# Side-chain substitutions in a minibinder against a bacterial cytoplasmic protein

The starting design is a 71-residue helical minibinder that lays its first and third helices against a bacterial cytoplasmic protein, or possibly one domain of it.

Target sequence: MWIGCLEIELYLPGINSLKEKRVILKSIKSKLRAKYNVGVAEIGDNDKWQRAVLGIVGISNDRREINSQLDQILNWLDKEREFDILDYEVKFY

Starting binder: MTEEERARVERLRERIRKAGERLPDEPDIQELVRDAEEKLTLLEEAGDARAAIKLALKVLFNVERRERERQ

Predicted structure:
């Protein structure tokens, strides 16, 4: 059994409030859960409402399947216009 | 570029270099790392932090994916 974790740091330049941040992050999490078989959580609130850290986890008997899924997620997130990716990290357990 | 942006690009550049050192017998990876260094230098000289970060993350992803595939 393999657990794949993707940790992503986001910058959200177009928002002016914590309420707007929550709306955008809820939308991102909903879309991720709808498109992929993954768990998603906010795991870090940086000092500003324009920053967020998401944790994304998948489970499989096939490490390559998780690796491919995280690739697809990163590619999808990179195309979104409401935020920029500032950093990410992939870990397997 | 701000100091924060420069520091982030430098951290990503260092991660790329270290990941490449872990794959010394992969000539396509070594070429990718060298090409990335040249392009990142040009983007930093242009002051285009967003493009530099995006390029660095894409390169890092490809190099680290190769490592993960070996494991």
């Amino acid at each position: 059994m393999w657990i794949g974790c993707l940790e992503i740091e986001l910058y959200l330049p177009g928002i002016n409030s914590l309420k707007e941040k929550r709306v955008i992050l809820k939308s991102i999490k909903s879309k991720l859960r709808a498109k992929y078989n993954v768990g998603v959580a906010e795991i870090g609130d940086n000092d500003k409402w324009q920053r967020a850290v998401l944790g994304i986890v998948g489970i499989s008997n096939d490490r390559r399947e998780i690796n491919s899924q995280l690739d697809q997620i990163l590619n999808w997130l990179d195309k979104e216009r409401e935020f920029d990716i500032l950093d990410y990290e992939v870990k397997f357990y | 570029m701000t100091e924060e942006e420069r520091a982030r690009v430098e951290r990503l550049r260092e991660r790329i270099r270290k990941a490449g050192e872990r794959l010394p017998d992969e000539p396509d990876i070594q070429e990718l790392v060298r090409d990335a260094e040249e392009k990142l230098t040009l983007l930093e000289e242009a002051g285009d932090a967003r493009a530099a970060i995006k390029l660095a993350l894409k390169v890092l992803f490809n190099v680290e994916r190769r490592e993960r595939e070996r494991q």

All structures and binding outcomes here are computed, not measured.

On the binder's first helix, Glu4, Arg8 and Arg15 form salt bridges with the target's strand residues Arg51, Glu9 and Asp87, respectively. On its third helix, Ile53, Leu57 and Phe61 pack along a target surface that includes Ile85, Leu86, Tyr88 and Leu74. Around them, the binder's Arg50, Lys54, Arg65 and Arg68 pair with the target's Asp84, Asp78 and Asp71. Each step alters the running best, initially this design.

## Leucine 12 to tyrosine, phenylalanine 61 to tyrosine, arginine 68 to glutamine

This variant's engagement with the target likely fades sharply, and it is dropped. No reliable pose emerges. The binder's Leu12 only grazed the target, but Phe61 packed against the target's Asp71, Leu74 and Tyr88, and Arg68 paired with that aspartate. A partly buried hydroxyl or the lost charge could be costly, though the three changes cannot be separated.

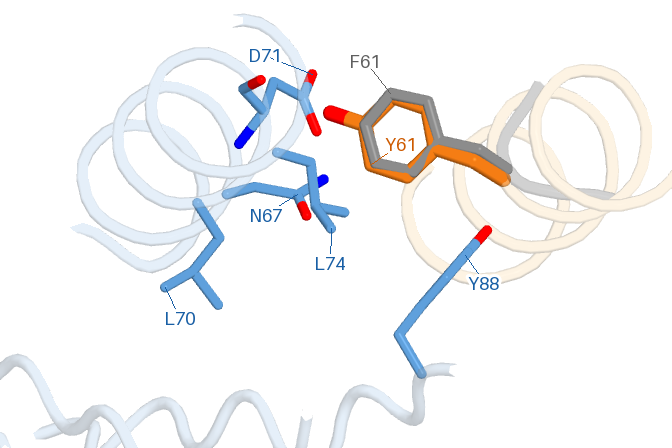
Phenylalanine 61 to tyrosine, overlaid on the earlier pose near the target's Asp71, Leu74 and Tyr88, with the old side chain gray, the new one orange and target residues blue. The close-ups each come from a single predicted structure, whose polar contacts are dashed; the discussion ignores those that don't recur across predictions.

## Leucine 57 to glutamate

This substitution is expected to lower affinity greatly, so leucine stays. It lies against the target's Ile85, Leu86 and Tyr88, whereas the glutamate variant has no convincing placement. Burying a carboxylate on that greasy patch probably costs more in lost hydration than the surface can repay.

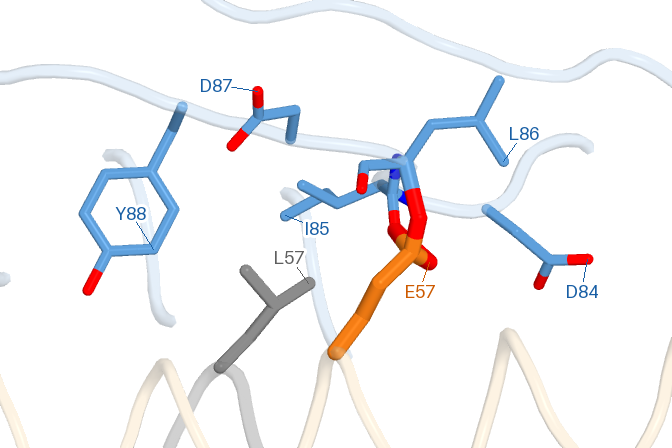
Leucine 57 to glutamate beside the target's strand from Asp84 to Tyr88.

## Lysine 54 to tyrosine

Introducing tyrosine here decreases predicted affinity, and it is not kept. The binder's lysine forms a salt bridge with the target's Asp78 and hydrogen-bonds to its backbone. The variant's pose is uncertain, but a neutral ring cannot replace that charge pairing, which may explain the loss.

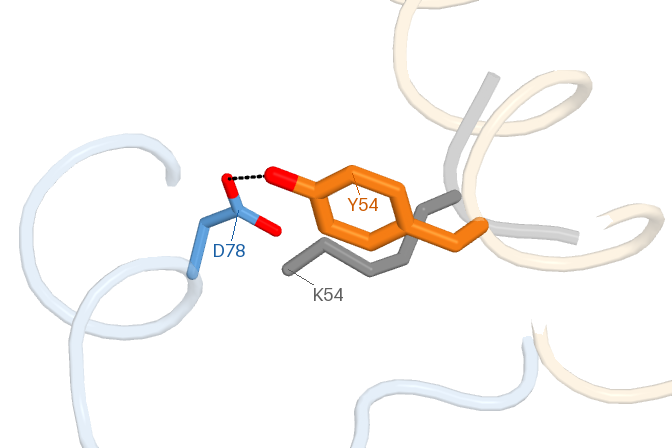
Lysine 54 to tyrosine near the target's Asp78.

## Arginine 11 to lysine

This swap yields a binder predicted to be about equivalent to the running best, which stays in place. Arginine had no lasting target contact, while lysine reaches the target's Asp87. Meanwhile the binder's Arg50 stops packing on the target's Asp84. A new salt bridge in a model does not guarantee a net gain.

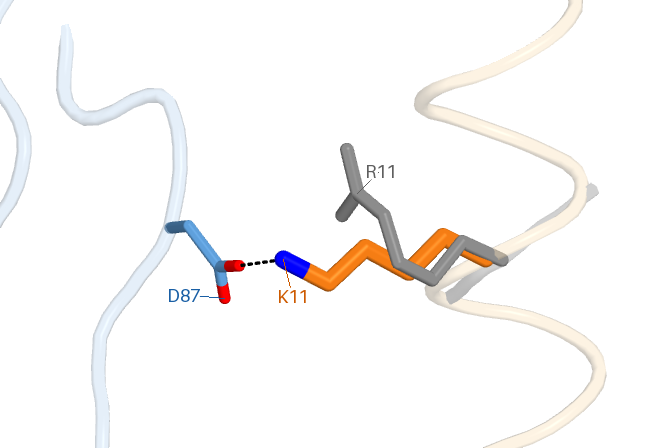
Arginine 11 to lysine near the target's Asp87.

## Leucine 12 to methionine, arginine 50 to histidine, arginine 68 to tyrosine

Assuming the binder acquires all three, the complex is predicted to be much less stable, and they are discarded. The model cannot place the variant with confidence. The binder's Arg50 and Arg68 paired with the target's Asp84 and Asp71, so losing positive charge at both ends of the third helix is a plausible cause, though neither change is isolated.

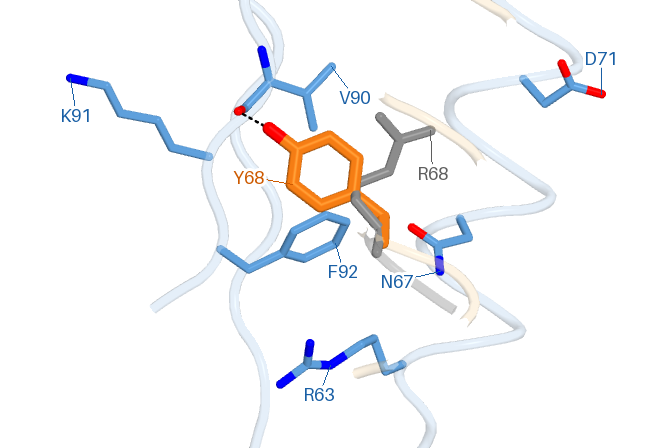
Arginine 68 to tyrosine among the target's Asn67, Asp71, Val90 and Phe92.

## Leucine 12 to lysine

The lysine variant's engagement with the target likely intensifies, and it becomes the running best. Leucine only brushed the target's Leu86 and Asp87. Lysine packs against Asp87, forms a salt bridge with it and hydrogen-bonds to the Leu86 backbone. A long, flexible cation suits this acidic strand edge, apparently outweighing some packing lost by the binder's Arg50 and Phe61.

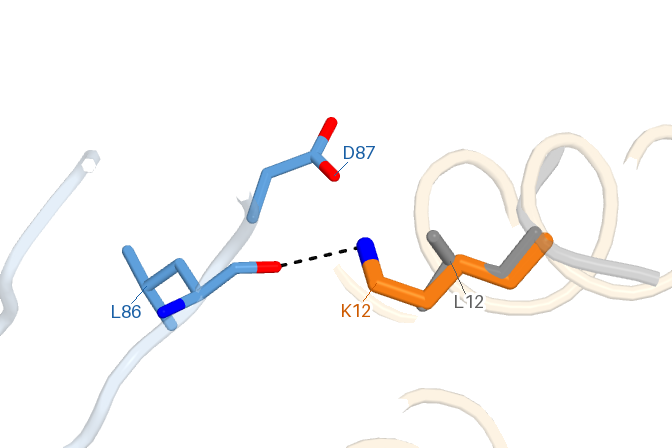
Leucine 12 to lysine beside the target's Leu86 and Asp87.

## Glutamate 4 to valine

Valine here is expected to lower affinity, so glutamate is retained. The binder loses its salt bridge to the target's Arg51, and the short, nonpolar valine finds no steady partner. A new hydrogen bond from the binder's Glu64 to the target's Tyr88 seems insufficient to compensate.

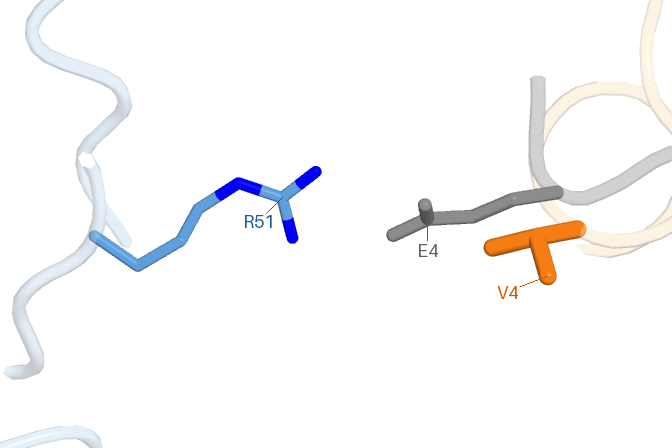
Glutamate 4 to valine opposite the target's Arg51.

## Phenylalanine 61 to glutamate

Introducing this glutamate decreases predicted affinity, and the running best stands. A hydrogen bond involving the backbone survives between this position and the target's Tyr88, but the ring's packing on the target's Asp71 and Leu74 disappears. The new carboxylate also sits close to Asp71, so repulsion probably adds to the cost.

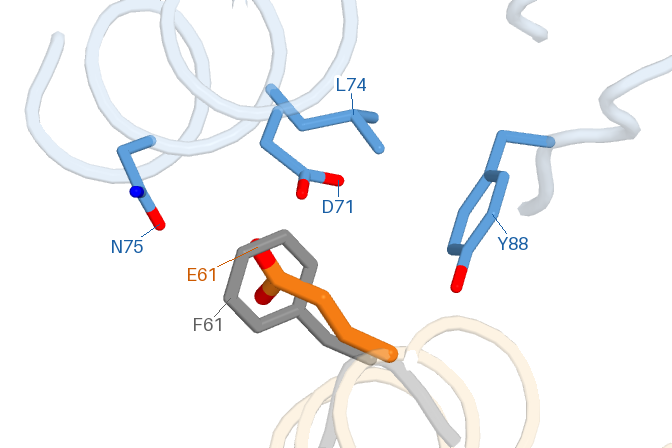
Phenylalanine 61 to glutamate near the target's Asp71, Leu74 and Tyr88.

## Arginine 8 to asparagine, glutamate 64 to proline, glutamine 71 to glutamate

Applied together, these yield a far looser predicted binder and are set aside. There is no dependable pose. The binder's Arg8 paired with the target's Glu9, while its Glu64 and terminal Gln71 made only glancing contacts. Proline could still do harm by distorting the third helix, since it lacks the backbone amide hydrogen a helix relies on.

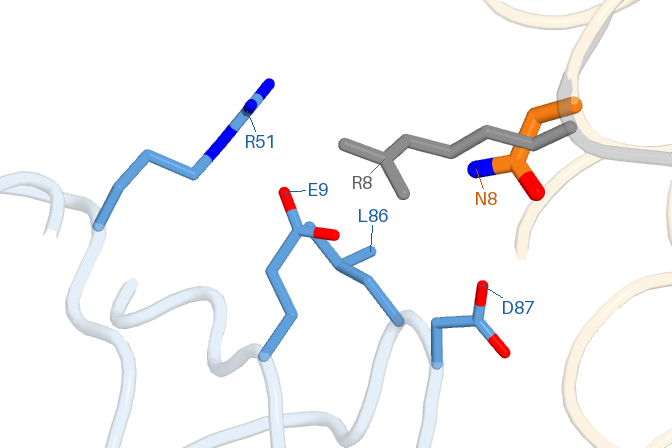
Arginine 8 to asparagine, overlaid on the earlier pose near the target's Glu9, Arg51, Leu86 and Asp87.

## Arginine 8 to asparagine

With this substitution alone, the complex is predicted to be less stable, and arginine stays. Asparagine hydrogen-bonds to the target's Leu86 backbone but gives up the packing on that residue and the salt bridge to the target's Glu9. It may simply be too short. The loss is milder than in the previous step, suggesting that one or both of the other changes there also hurt.

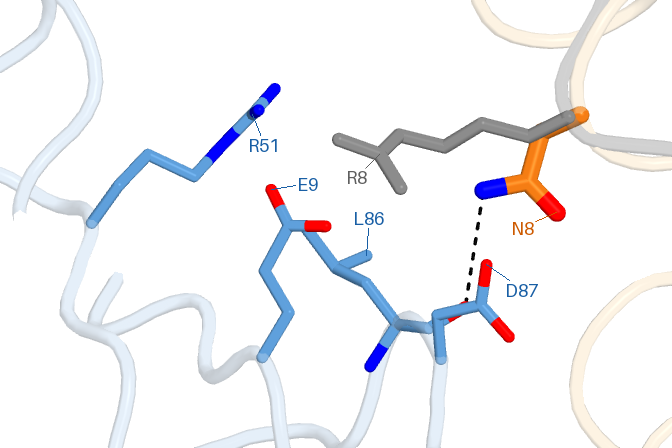
Arginine 8 to asparagine beside the target's Glu9, Arg51, Leu86 and Asp87.

## Lysine 12 to leucine, leucine 57 to aspartate, valine 59 to isoleucine

Engagement with the target likely fades badly, and the trio is rejected. The variant has no trustworthy pose. It undoes the helpful lysine and again puts an acid where the binder's Leu57 packed on the target's Ile85 and Tyr88. The earlier glutamate result makes that acid a strong suspect, while the binder's Val59 had no steady contact to lose.

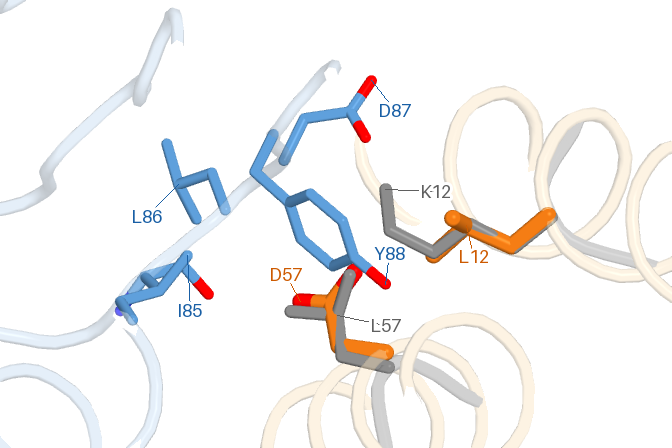
Leucine 57 to aspartate and lysine 12 to leucine, overlaid on the earlier pose along the target's Ile85 to Tyr88.

## Glutamate 64 to arginine, arginine 65 to leucine, arginine 68 to asparagine

These substitutions are expected to lower affinity steeply, and none is carried forward. The binder's Arg65 and Arg68 both paired with the target's Asp71, and Arg68 also packed on the target's Asn67 and Phe92. The new arginine at 64 apparently cannot stand in for them, although the unsettled pose leaves the cause open.

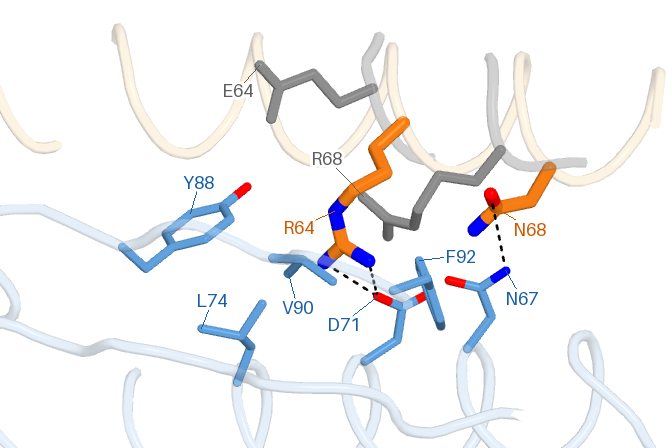
Arginine 68 to asparagine and glutamate 64 to arginine near the target's Asn67, Asp71, Tyr88 and Phe92.

## Arginine 15 to tyrosine, leucine 60 to methionine, glutamine 71 to isoleucine

Introducing this set greatly decreases predicted affinity, so it is dropped. The binder's Met60 packs on the target's Tyr88, which leucine only skimmed, but neither Tyr15 nor Ile71 holds a contact. Arg15's links to the target's Asp87 and Tyr88 backbone vanish. The binder's Lys12 also loses part of its hold, and Arg68 loses its salt bridge. The added packing seems a poor trade for that polar network.

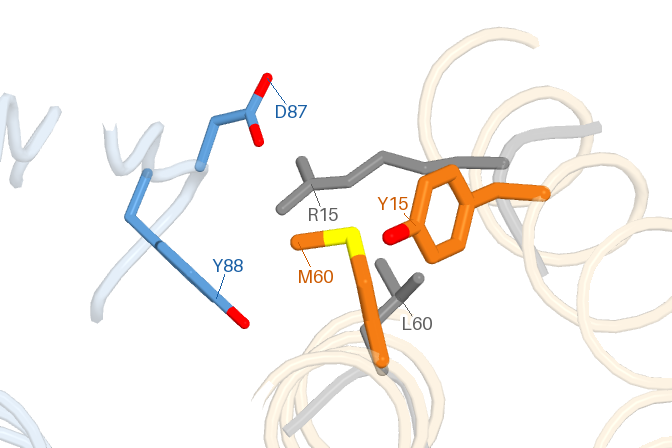
Arginine 15 to tyrosine and leucine 60 to methionine beside the target's Asp87 and Tyr88.

## Arginine 15 to tyrosine, isoleucine 53 to tryptophan, phenylalanine 61 to methionine

This combination yields a much looser predicted binder and goes no further. No credible pose is found. Besides removing the binder's Arg15 again, it puts a bulky indole where Ile53 rested on the target's Leu86 and takes away the ring covering the target's Leu74. Any of these could contribute.

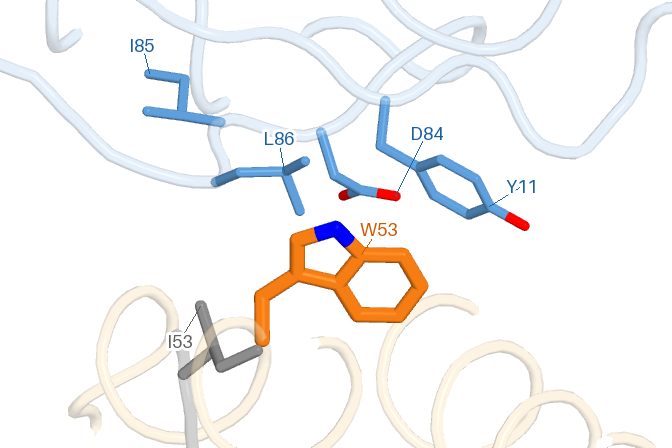
Isoleucine 53 to tryptophan near the target's Tyr11, Asp84, Ile85 and Leu86.

## Lysine 54 to glutamate

With this charge reversal, the complex is predicted to be far less stable, and lysine remains. The salt bridge to the target's Asp78 is lost, and glutamate makes no steady contact. Together with the tyrosine result, this suggests that the site favors a cation and tolerates an anion poorly.

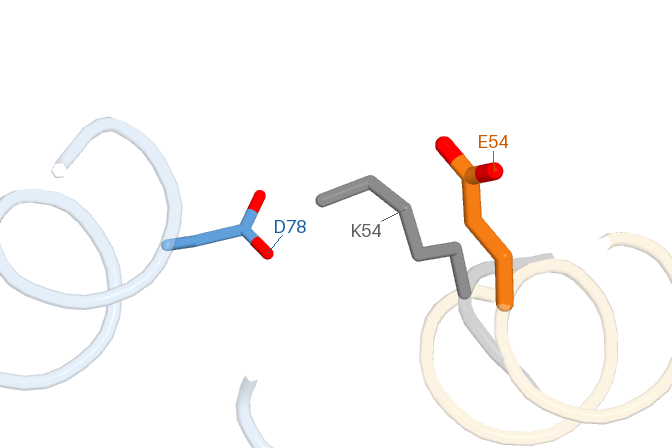
Lysine 54 to glutamate opposite the target's Asp78.

## Arginine 8 to tyrosine, lysine 12 to alanine, arginine 65 to tyrosine

This variant's engagement with the target likely intensifies, making it the new running best. The binder's Tyr8 hydrogen-bonds to the target's Glu9 and Arg51 and packs on its Glu9, Leu86 and Asp87. A hydroxyl can both donate and accept, which may suit that mixed-charge pair better than arginine, whose charge sat close to the target's Arg51.

The binder's Ala12 makes no steady contact, but its Arg11 now pairs with the target's Asp87, and Leu57 packs there too. Its Tyr65 lies against the target's Asn67 and Asp71, while Lys54 regains a hydrogen bond to the target's Asp78 backbone. The gain comes even though binder positions 65 and 68 both lose their salt bridges to Asp71, and the credit belongs to the three substitutions jointly.

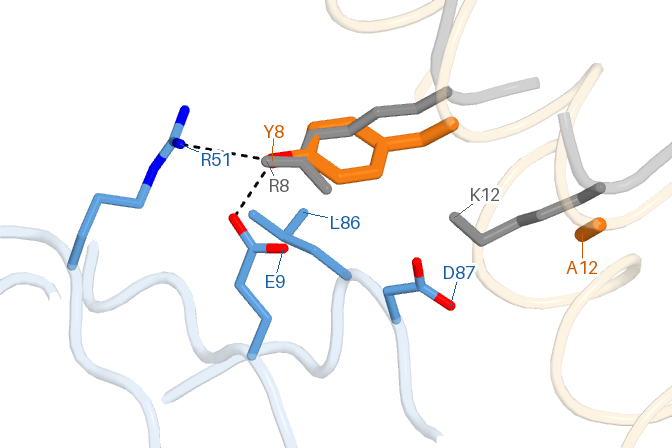
Arginine 8 to tyrosine and lysine 12 to alanine near the target's Glu9, Arg51, Leu86 and Asp87.

## Glutamate 4 to arginine

Arginine here is expected to lower affinity drastically, and it is not adopted. It forms a salt bridge with the target's Glu9 and packs on the target's Arg51, but replaces attraction to Arg51 with like charges at close range. Given the valine result too, the original pairing appears to matter.

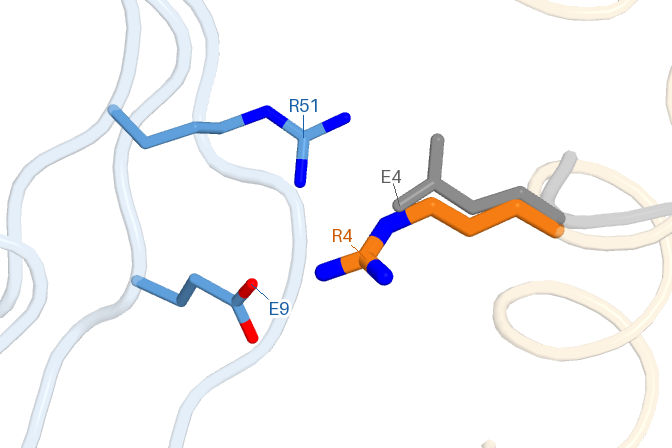
Glutamate 4 to arginine beside the target's Glu9 and Arg51.

## Tyrosine 8 to glutamate, lysine 54 to alanine, tyrosine 65 to arginine

Introducing these three sharply decreases predicted affinity, leaving the running best unchanged. The pose is unresolved. The binder loses both recently added rings and the lysine that held the target's Asp78, and it gains an acid near the target's Glu9 and Asp87. Their separate costs are unknown.

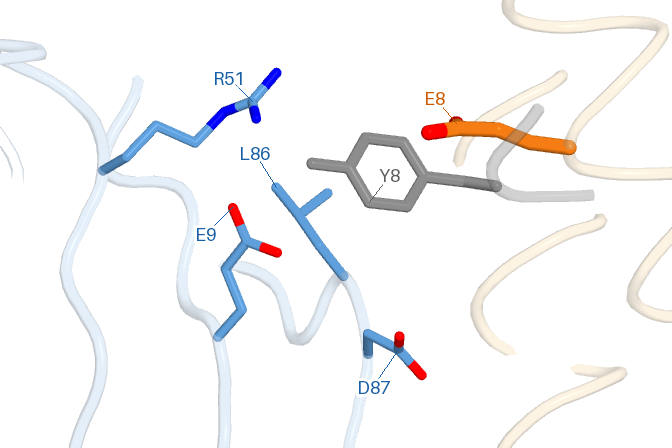
Tyrosine 8 to glutamate near the target's Glu9, Arg51, Leu86 and Asp87.

## The final design and what the target wants

Best design overall: MTEEERAYVERARERIRKAGERLPDEPDIQELVRDAEEKLTLLEEAGDARAAIKLALKVLFNVEYRERERQ

It carries tyrosine 8, alanine 12 and tyrosine 65 in place of the original arginine, leucine and arginine. It has a confidently modelled interface and is predicted to bind far better than the start.

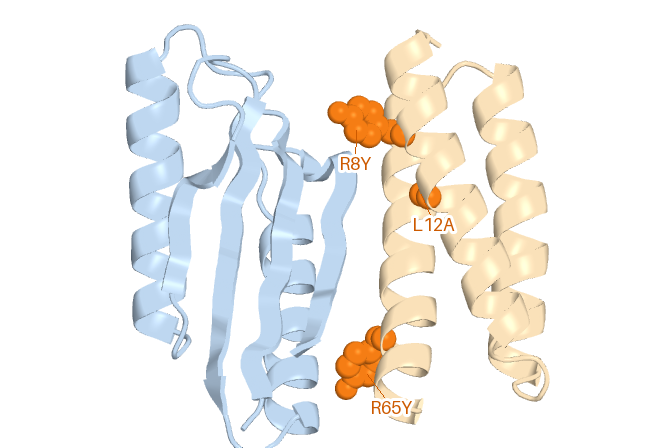
The final complex, with the target pale blue, the binder pale orange and side chains that differ from the start shown as orange spheres.

The predictions favor a hydrophobic center on the binder's third helix: Leu57 against the target's Ile85 to Tyr88, and Phe61 against its Leu74 and Tyr88. Around that center they favor matched charges, with the binder's Glu4 facing the target's Arg51 and its Lys54 facing the target's Asp78. Single substitutions support all four positions.

The favored designs also keep cations near the target's Asp87, supplied by the binder's Arg15 with either Lys12 or Arg11. At binder position 8, a long side chain able to pack and hydrogen-bond fares better than asparagine. The tyrosines at 8 and 65 are supported as a package with Ala12. The binder's Ile53, Arg50 and Arg68 contact the target's Leu86, Asp84 and Asn67, respectively, and are sensible to keep, though none was changed alone.

The predictions argue against acids at binder positions 57 and 61, and against neutralizing or reversing the charges at 4 and 54. They also favor judging the whole interface, since a variant can gain a salt bridge and still fare much worse.